The site on HU, a histone-like DNA-binding protein from Mycoplasmatota, posed a problem of mixed chemistry. Its helices and connecting loop set acidic and basic side chains among hydrophobic ones, so an antibody had to cover nonpolar surface without stranding nearby charges. All structures and binding effects described here came from computation, and none was measured.

Target sequence: MTKKEFIIEVAEKMDVPVRVVNEFFDKFVLVLKDRLVEGEKVQLSALGTFETTERAGRTSINPFTKETVKIEPKKVVKFKPSKFLKETVK

Starting antibody Fv: VH: QVQLVQSGAEVKKPGASVKVSCKASGYTYTTSEMNWVRQAPGQGLEWMGWITLKSGITNYAQKVQGRVTMTADTSTSTAYMDLRSLRSDDTAVYYCARLTYILSPSGYEPEEVWGQGTTVTVSS VL: DIVMTQTPLSLSVTPGQPASISCKSSQSLLTLSGDIFLYWYLQKPGQPPQLLIYEVSNRVSGVPDRFSGSGSGTDFTLKISRVEAEDVGIYYCMQAKGFTATFGQGTKVEIK

The predicted pose of the binder on its target:
Amino acid sequence: MTKKEFIIEVAEKMDVPVRVVNEFFDKFVLVLKDRLVEGEKVQLSALGTFETTERAGRTSINPFTKETVKIEPKKVVKFKPSKFLKETVK
Amino acid sequence: QVQLVQSGAEVKKPGASVKVSCKASGYTYTTSEMNWVRQAPGQGLEWMGWITLKSGITNYAQKVQGRVTMTADTSTSTAYMDLRSLRSDDTAVYYCARLTYILSPSGYEPEEVWGQGTTVTVSS
Amino acid sequence: DIVMTQTPLSLSVTPGQPASISCKSSQSLLTLSGDIFLYWYLQKPGQPPQLLIYEVSNRVSGVPDRFSGSGSGTDFTLKISRVEAEDVGIYYCMQAKGFTATFGQGTKVEIK
């Protein structure tokens, strides 16, 4: 199921134009992105929790070449599904 | 297929109201937006607003906000546009246009049908 | 409201020659998903408008492939590779982002 197909189904359930639901989705993703960039946890009941976490960097040695390998820390987006979603699929 | 038939021409005086009807024929009336568009003589197209036929949810263009009411009657598959406090610059052809999404082998595609237009003349 | 500005407002074209119509929006029509609700209409003399191109570049079934749409952001173009007599009329762009819709002023296309 594509995003477009999903949006059409939501629009049918709401009885609103598809383009209105598409605008909602765009703004939803935009707000979510902006909060995560600021480092805020976003808790959306029924759906789940989005947050940004950082995986630590590290330094290791290639056992064959003996050269140092540096792995930089990076930010990752983490999603924890709601209890509702987890129990719905059981 | 789907056809939109509008009510006949109207002549009105300034300050009066006009109500244009747009009757849809065909089987698919769900999940559709009905747009109203007008065209003054020798001028371009002007969007007035939309209504959803099932729930009657509306949104109006700023220029006509406060003077227009759009309604729908699901039992007759008819949409209405009521424009109040008419002025001479409301003289136009008024169109209804229905947009829906249809499922095809390549996915959902838009289908749009226009009514024949209703001439409204506002003169003293 | 998003203002749509078409240029030129009038075209006189020798049959078989190309035509190009520009449409510019006062605000970007870009969306995160890449869907752009930008449409092109033709209104032939004495007829209601008819949809030619939806979502920038997609032809409605039955529209000849000599019609093509392109653009993104604020700048959009309709091209007719070879103008024919049946292409005479007024062309409108329209944006329908979100809750409202706005037409451009129209471009009248005539045969020389």

Numbering ran sequentially along each chain. Antibody residues are marked HC (heavy chain) or LC (light chain), and unmarked residues belong to HU. A script chose the mutations and applied them to the baseline, the best design so far.

## Mutant 1

With HC T52L/I57L, the baseline was predicted to remain by far the better binder. In CDR-H2, HC Thr52 had hydrogen-bonded to the side chain and backbone of Asp15 and lain against Val16 and Pro17, while HC Ile57 only grazed that loop. The mutant could not be placed reliably. Leucine's bulk and lack of a hydroxyl may have suited position 52 poorly, though neither mutation was tested alone.

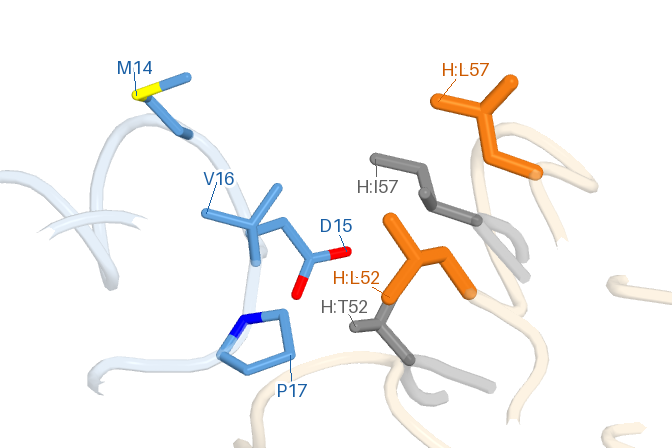
HC T52L/I57L near Met14, Asp15, Val16 and Pro17, with old side chains gray, new ones orange and target residues blue. These views use one predicted model apiece and draw its polar contacts as dashes; a bond that most other predictions lack is treated as absent in the text.

## Mutant 2

The LC D35E/F99I mutant's predicted affinity was far lower than the baseline's. LC Asp35 in CDR-L1 had formed a salt bridge with Lys3, and LC Phe99 in CDR-L3 had rested on Val20. No dependable complex emerged. Both mutations kept the chemical class, suggesting that reach or shape mattered at one or both positions.

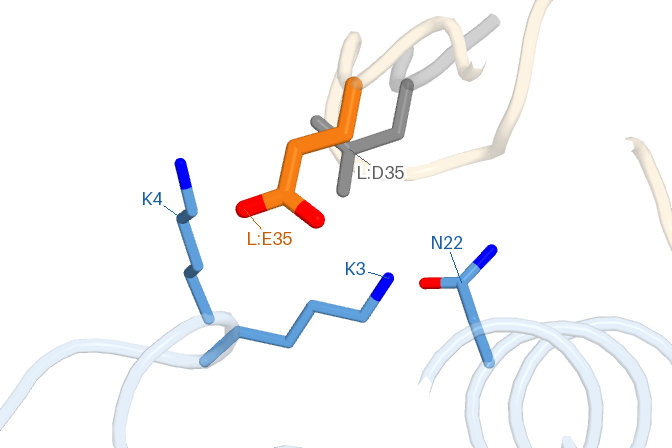
LC D35E beside Lys3, Lys4 and Asn22.

## Mutant 3

HC G56S with LC F99L sharply lowered the computed affinity. HC Gly56 had no persistent contact with HU, and the mutant's binding geometry was uncertain. Serine might have strained a CDR-H2 turn that favored glycine, or leucine might have covered Val20 less well than the flat ring had.

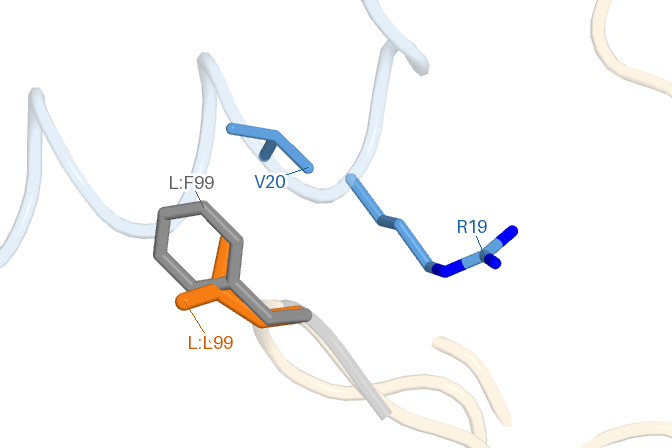
LC F99L beside Arg19 and Val20.

## Mutant 4

Set against the baseline, HC Y108E with LC T31N/F99V came out behind in predicted affinity. HC Tyr108 in CDR-H3 had leaned on Glu5 and Ile8, LC Thr31 on Asp26, and LC Phe99 on Val20. The new arrangement was unresolved. Glutamate plausibly clashed in charge with Glu5, but the companion mutations may have contributed.

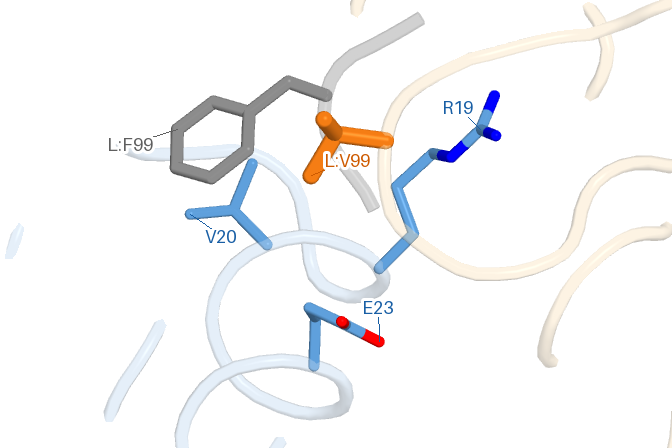
LC F99V near Arg19, Val20 and Glu23.

## Mutant 5

LC K97L was predicted to make the antibody bind worse. It removed a positive charge from near Lys27, which might have been expected to help. However, the leucine merely brushed Glu23, and across the interface HC Thr52 lost contact with Pro17. A hydrophobic side chain may have been a poor match for these charged surroundings.

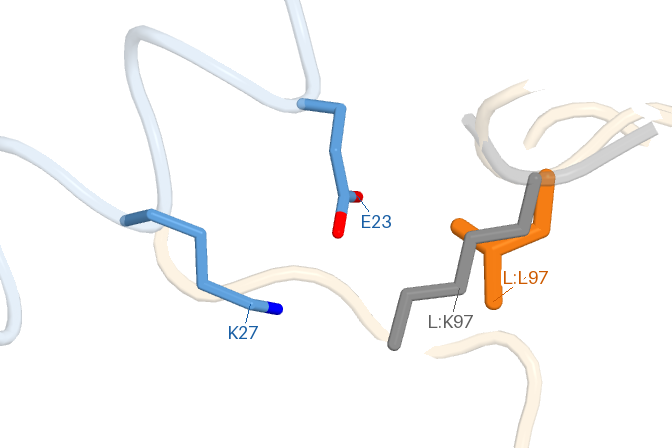
LC K97L near Glu23 and Lys27.

## Mutant 6

With LC F37H/F99M, the baseline was expected to stay well ahead as a binder. LC Phe37 in CDR-L1 had lain against Arg19 and Asn22, and the mutant lacked a trustworthy pose. Histidine offered a smaller, more polar ring, while methionine put a flexible chain in place of the ring at Val20. Either could have loosened the fit.

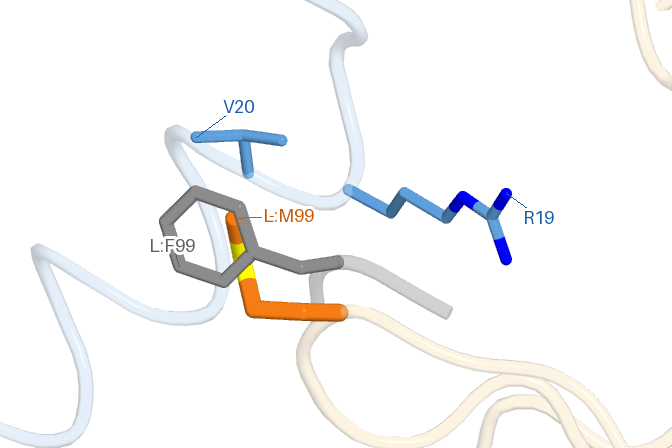
LC F99M beside Arg19 and Val20.

## Mutant 7

The HC Y108Q mutant's modelled affinity was lower than the baseline's. Where tyrosine had met Glu5 and Ile8, glutamine made no lasting contact, and HC Tyr101 also lost Val18. This single mutation suggested that the ring both covered part of the helix and helped position the rest of CDR-H3.

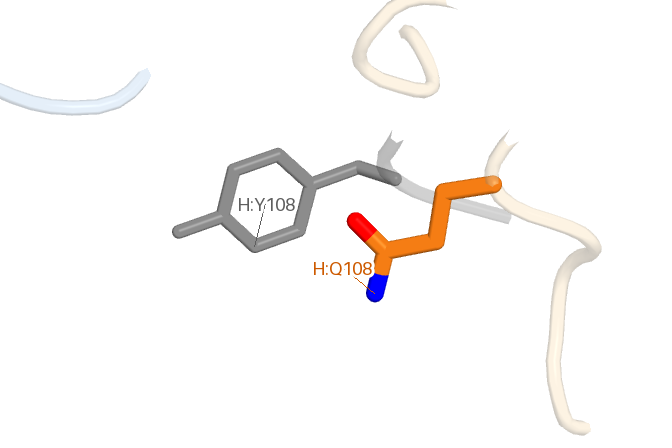
HC Y108Q with the old binder laid onto the new pose, and no target residue close enough to be drawn.

## Mutant 8

LC F37Y/A96N/F99I cut the predicted affinity steeply. LC Ala96 had nestled against Arg19 and hydrogen-bonded to it through the backbone, with LC Phe37 touching the same arginine. No credible placement was found. An added hydroxyl and a larger amide may have crowded Arg19, although the ring at Val20 was also gone.

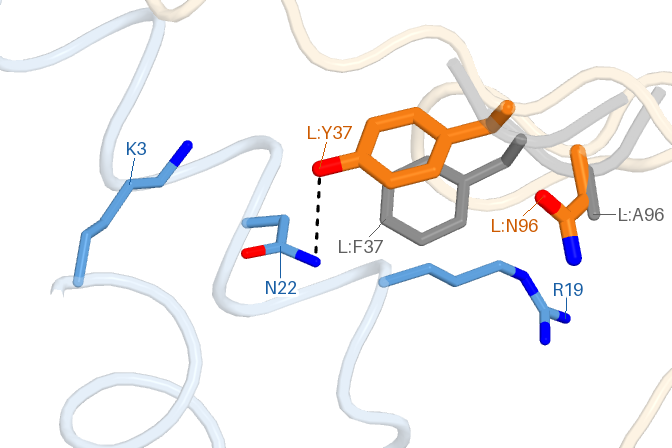
LC F37Y/A96N near Lys3, Arg19 and Asn22.

## Mutant 9

In computed affinity, HC E33L with LC F99R came out far behind the baseline. HC Glu33 in CDR-H1 had touched Pro17 and formed a salt bridge with Arg19. The mutant's pose remained doubtful, but the chemistry looked unfavorable: leucine could not pair with Arg19, and the new arginine put a positive charge where hydrophobic Val20 had been covered.

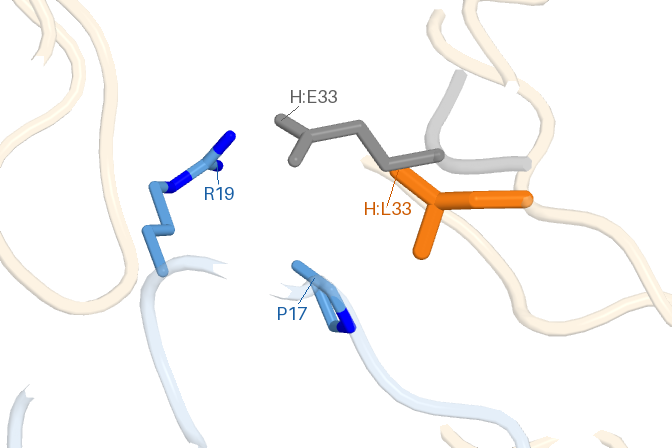
HC E33L beside Pro17 and Arg19.

## Mutant 10

HC T52I/Y101I made the antibody bind much worse in the prediction. HC Tyr101 in CDR-H3 had spanned Ile8 and Val18, and the mutant gave no settled complex. Isoleucine may have been too short for that span. At HC position 52 it kept threonine's branching but, like leucine earlier, added nonpolar bulk beside Asp15.

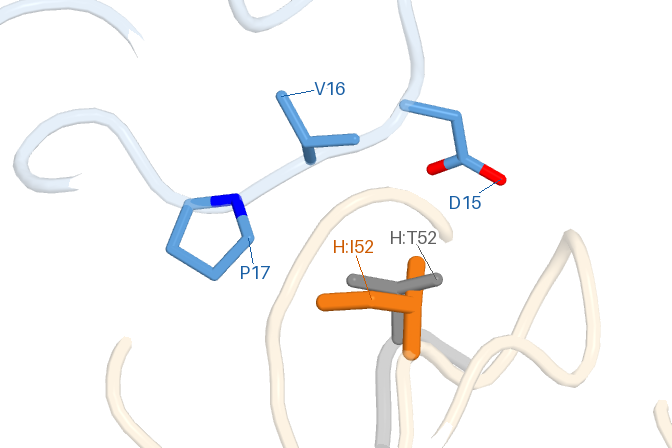
HC T52I beside Asp15, Val16 and Pro17.

## Mutant 11

With HC E33Q and LC G98D, the baseline was again predicted to be much the better binder. Both original residues had held Arg19, HC Glu33 by charge and LC Gly98 by a backbone hydrogen bond. The mutant's orientation was unclear. Neutralizing the glutamate probably cost attraction, and aspartate may have disturbed CDR-L3 or repelled Glu23.

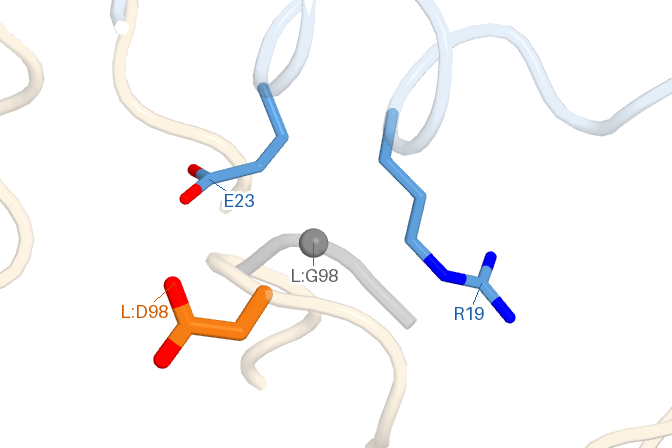
LC G98D near Arg19 and Glu23.

## Mutant 12

For HC G56A with LC L32G/F37T, expected affinity was lower than the baseline's. LC Leu32 in CDR-L1 had covered Asp26, Val29 and Leu30, with a backbone hydrogen bond to Asp26. No firm pose was obtained. Glycine and threonine removed much of the light chain's nonpolar surface along this helix, a plausible cost that could not be separated from the CDR-H2 mutation.

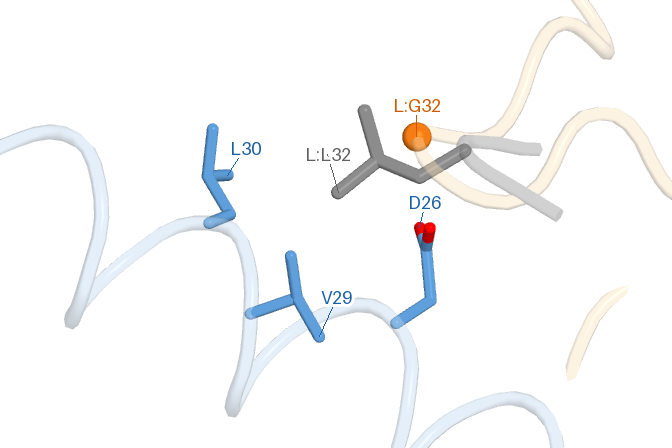
LC L32G beside Asp26, Val29 and Leu30.

## Mutant 13

HC T30G with LC L32I raised the predicted affinity. LC Ile32 kept the backbone bond to Asp26 and the contacts with Val29 and Leu30, though it no longer pressed against Asp26. HC Gly30 lightly touched Glu12, whereas the threonine had made no steady contact, and neighboring HC Thr31 gained Ala11. Glycine may have let CDR-H1 settle closer, but credit could not be divided. Both mutations entered the baseline.

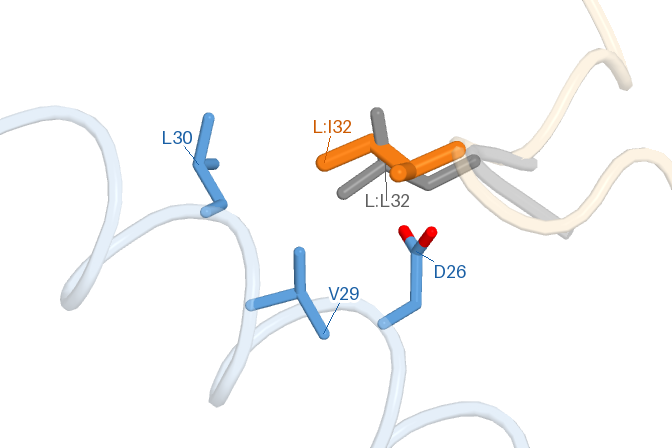
LC L32I beside Asp26, Val29 and Leu30.

## Mutant 14

Against the new baseline, HC Y101F/Y108L with LC F99V came out far behind in modelled affinity. The tyrosines had flanked Ile8, and the mutant could not be positioned with confidence. All the replacements were hydrophobic, so hydrophobicity alone seemed insufficient. The missing hydroxyls, or the rings lost at HC 108 and LC 99, could have been responsible.

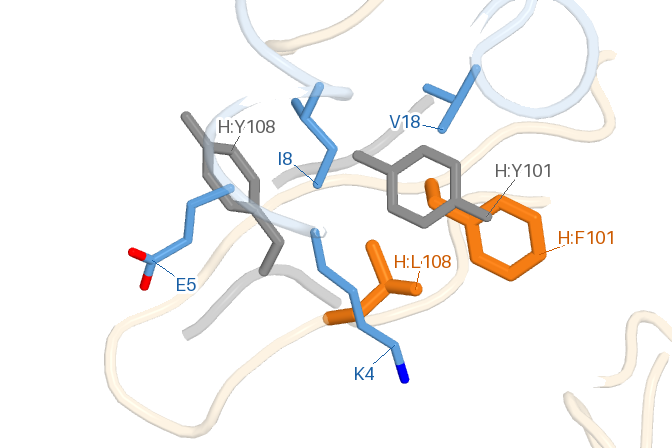
HC Y101F/Y108L near Lys4, Glu5, Ile8 and Val18.

## Mutant 15

HC Y101V/Y108I with LC G98V was predicted to make binding much worse. Again no reliable complex formed in the model. Short, branched side chains probably could not cover Ile8 and Val18 as the tyrosines had, and valine may have distorted the stretch of CDR-L3 backbone that bonded to Arg19.

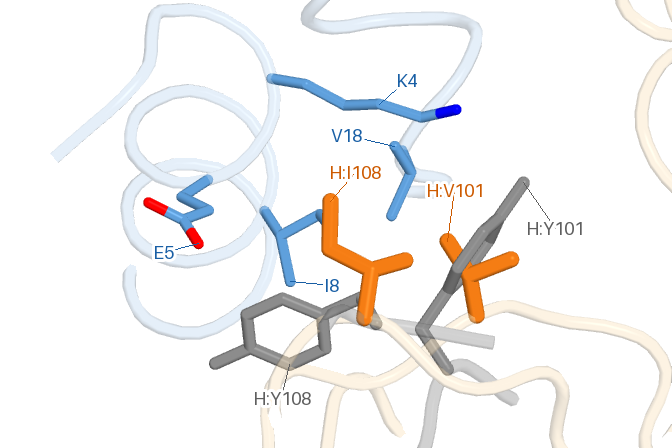
HC Y101V/Y108I near Lys4, Glu5, Ile8 and Val18.

## Mutant 16

With HC P110V, the baseline was predicted to be outperformed as a binder. Neither proline nor valine consistently touched HU. Instead, HC Leu103 gained contacts with Glu5, Ile8 and Glu9, while HC Tyr108 gave up Glu5. Releasing proline's backbone constraint apparently let CDR-H3 lay its leucine along the helix. The mutation was carried forward.

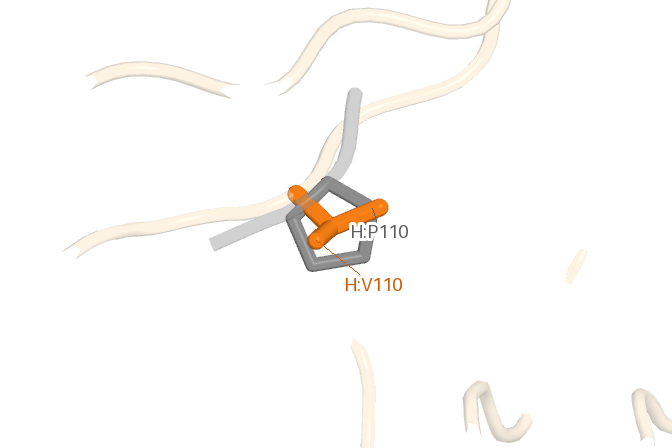
HC P110V, with no target residue close enough to be drawn.

## Mutant 17

For HC T31A/T52G with LC K97Q, computed affinity was higher than the baseline's. HC Ala31 kept Ala11 and Glu12 but lost Val18. HC Gly52 gave up threonine's hydrogen bonds and only skimmed Asp15, yet that residue gained bonds from the HC Leu53 backbone and HC Ser55, and HC Ile57 settled onto Val16. Glycine perhaps made room for CDR-H2 to close in, consistent with the poorer predictions for mutants carrying bulkier residues there.

LC Gln97 grazed Glu23, removing the like charge near Lys27 while staying polar, unlike the earlier leucine. LC Ile32 and LC Ala96 lost their backbone bonds to Asp26 and Arg19, respectively. No mutation could be credited alone, and all three joined the baseline.

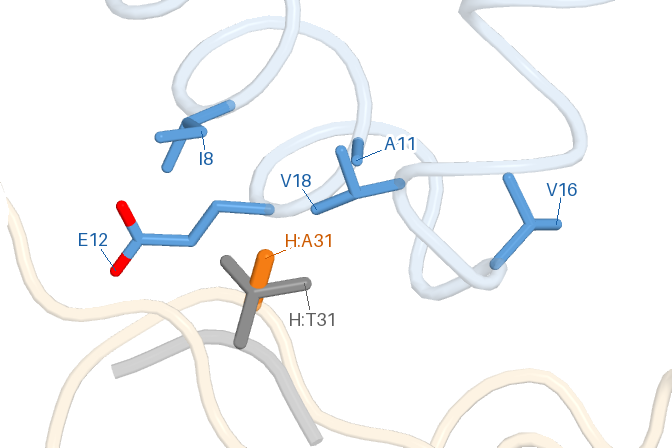
HC T31A near Ile8, Ala11, Glu12, Val16 and Val18.

## Mutant 18

LC I32L left the predicted affinity about unchanged. In this baseline, isoleucine had touched Asp26 and Leu30, whereas the restored leucine touched Asp26 and Val29. Trading one hydrophobic neighbor for another seemed neutral, hinting that HC T30G had mattered more in mutant 13, although the background had since changed. The baseline kept isoleucine.

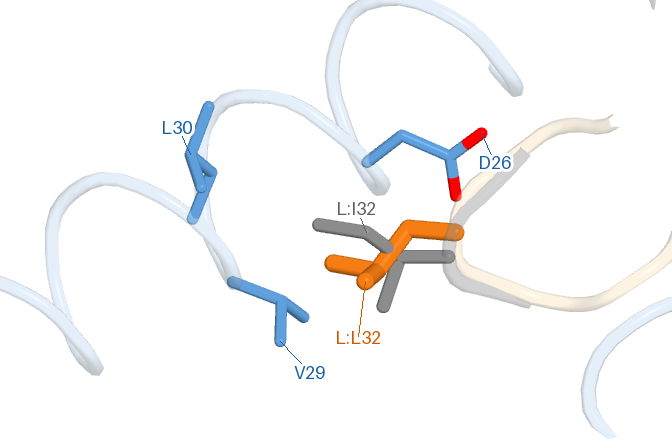
LC I32L beside Asp26, Val29 and Leu30.

## What the predictions favored

The best design was mutant 17, carrying HC T30G/T31A/T52G/P110V and LC L32I/K97Q. It was predicted to bind far better than the starting antibody, with moderate confidence in the modelled interface.

Final sequence: VH: QVQLVQSGAEVKKPGASVKVSCKASGYTYGASEMNWVRQAPGQGLEWMGWIGLKSGITNYAQKVQGRVTMTADTSTSTAYMDLRSLRSDDTAVYYCARLTYILSPSGYEVEEVWGQGTTVTVSS VL: DIVMTQTPLSLSVTPGQPASISCKSSQSLLTISGDIFLYWYLQKPGQPPQLLIYEVSNRVSGVPDRFSGSGSGTDFTLKISRVEAEDVGIYYCMQAQGFTATFGQGTKVEIK

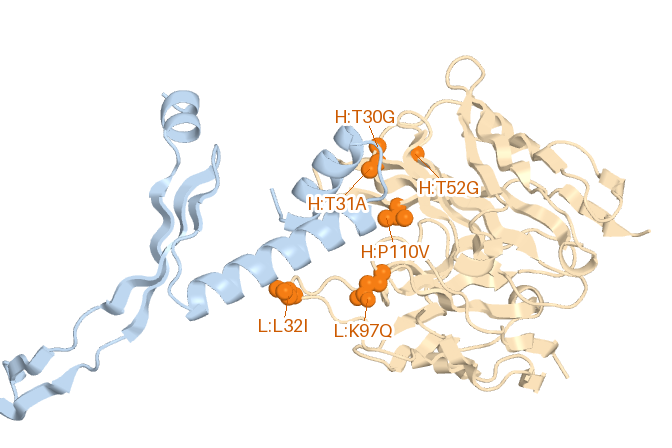
The whole final complex, with the target pale blue, the binder pale orange and side chains that differ from the start as orange spheres.

The predictions favored surrounding Arg19 with an acid at HC 33, phenylalanine at LC 37, a small residue at LC 96 and backbone hydrogen bonds from LC Gly98 and LC Thr100. LC Asp35 and LC Glu55 supplied acids for Lys3 and Lys4, and LC Ser33 bonded to Lys3 and Asp26. Asp15 was held by the CDR-H2 backbone and the HC Ser55 hydroxyl.

The nonpolar patches suited rings: HC Tyr101 and HC Tyr108 around Ile8, and HC Trp50 and LC Phe99 around Val20. HC Leu103 added cover on Ile8, and either leucine or isoleucine served at LC 32. The better designs also had small residues at HC 30, 31 and 52, valine in place of proline at HC 110, and glutamine at LC 97.

The clearest things to avoid were glutamine in place of HC Tyr108 and leucine at LC 97, each unfavorable on its own. The predictions also disfavored bulk at HC 52, loss of the HC 33 charge, side chains at HC 56 or LC 98, and replacement of LC Phe37, LC Phe99 or HC Tyr101, although those warnings rested on combined mutations with uncertain poses.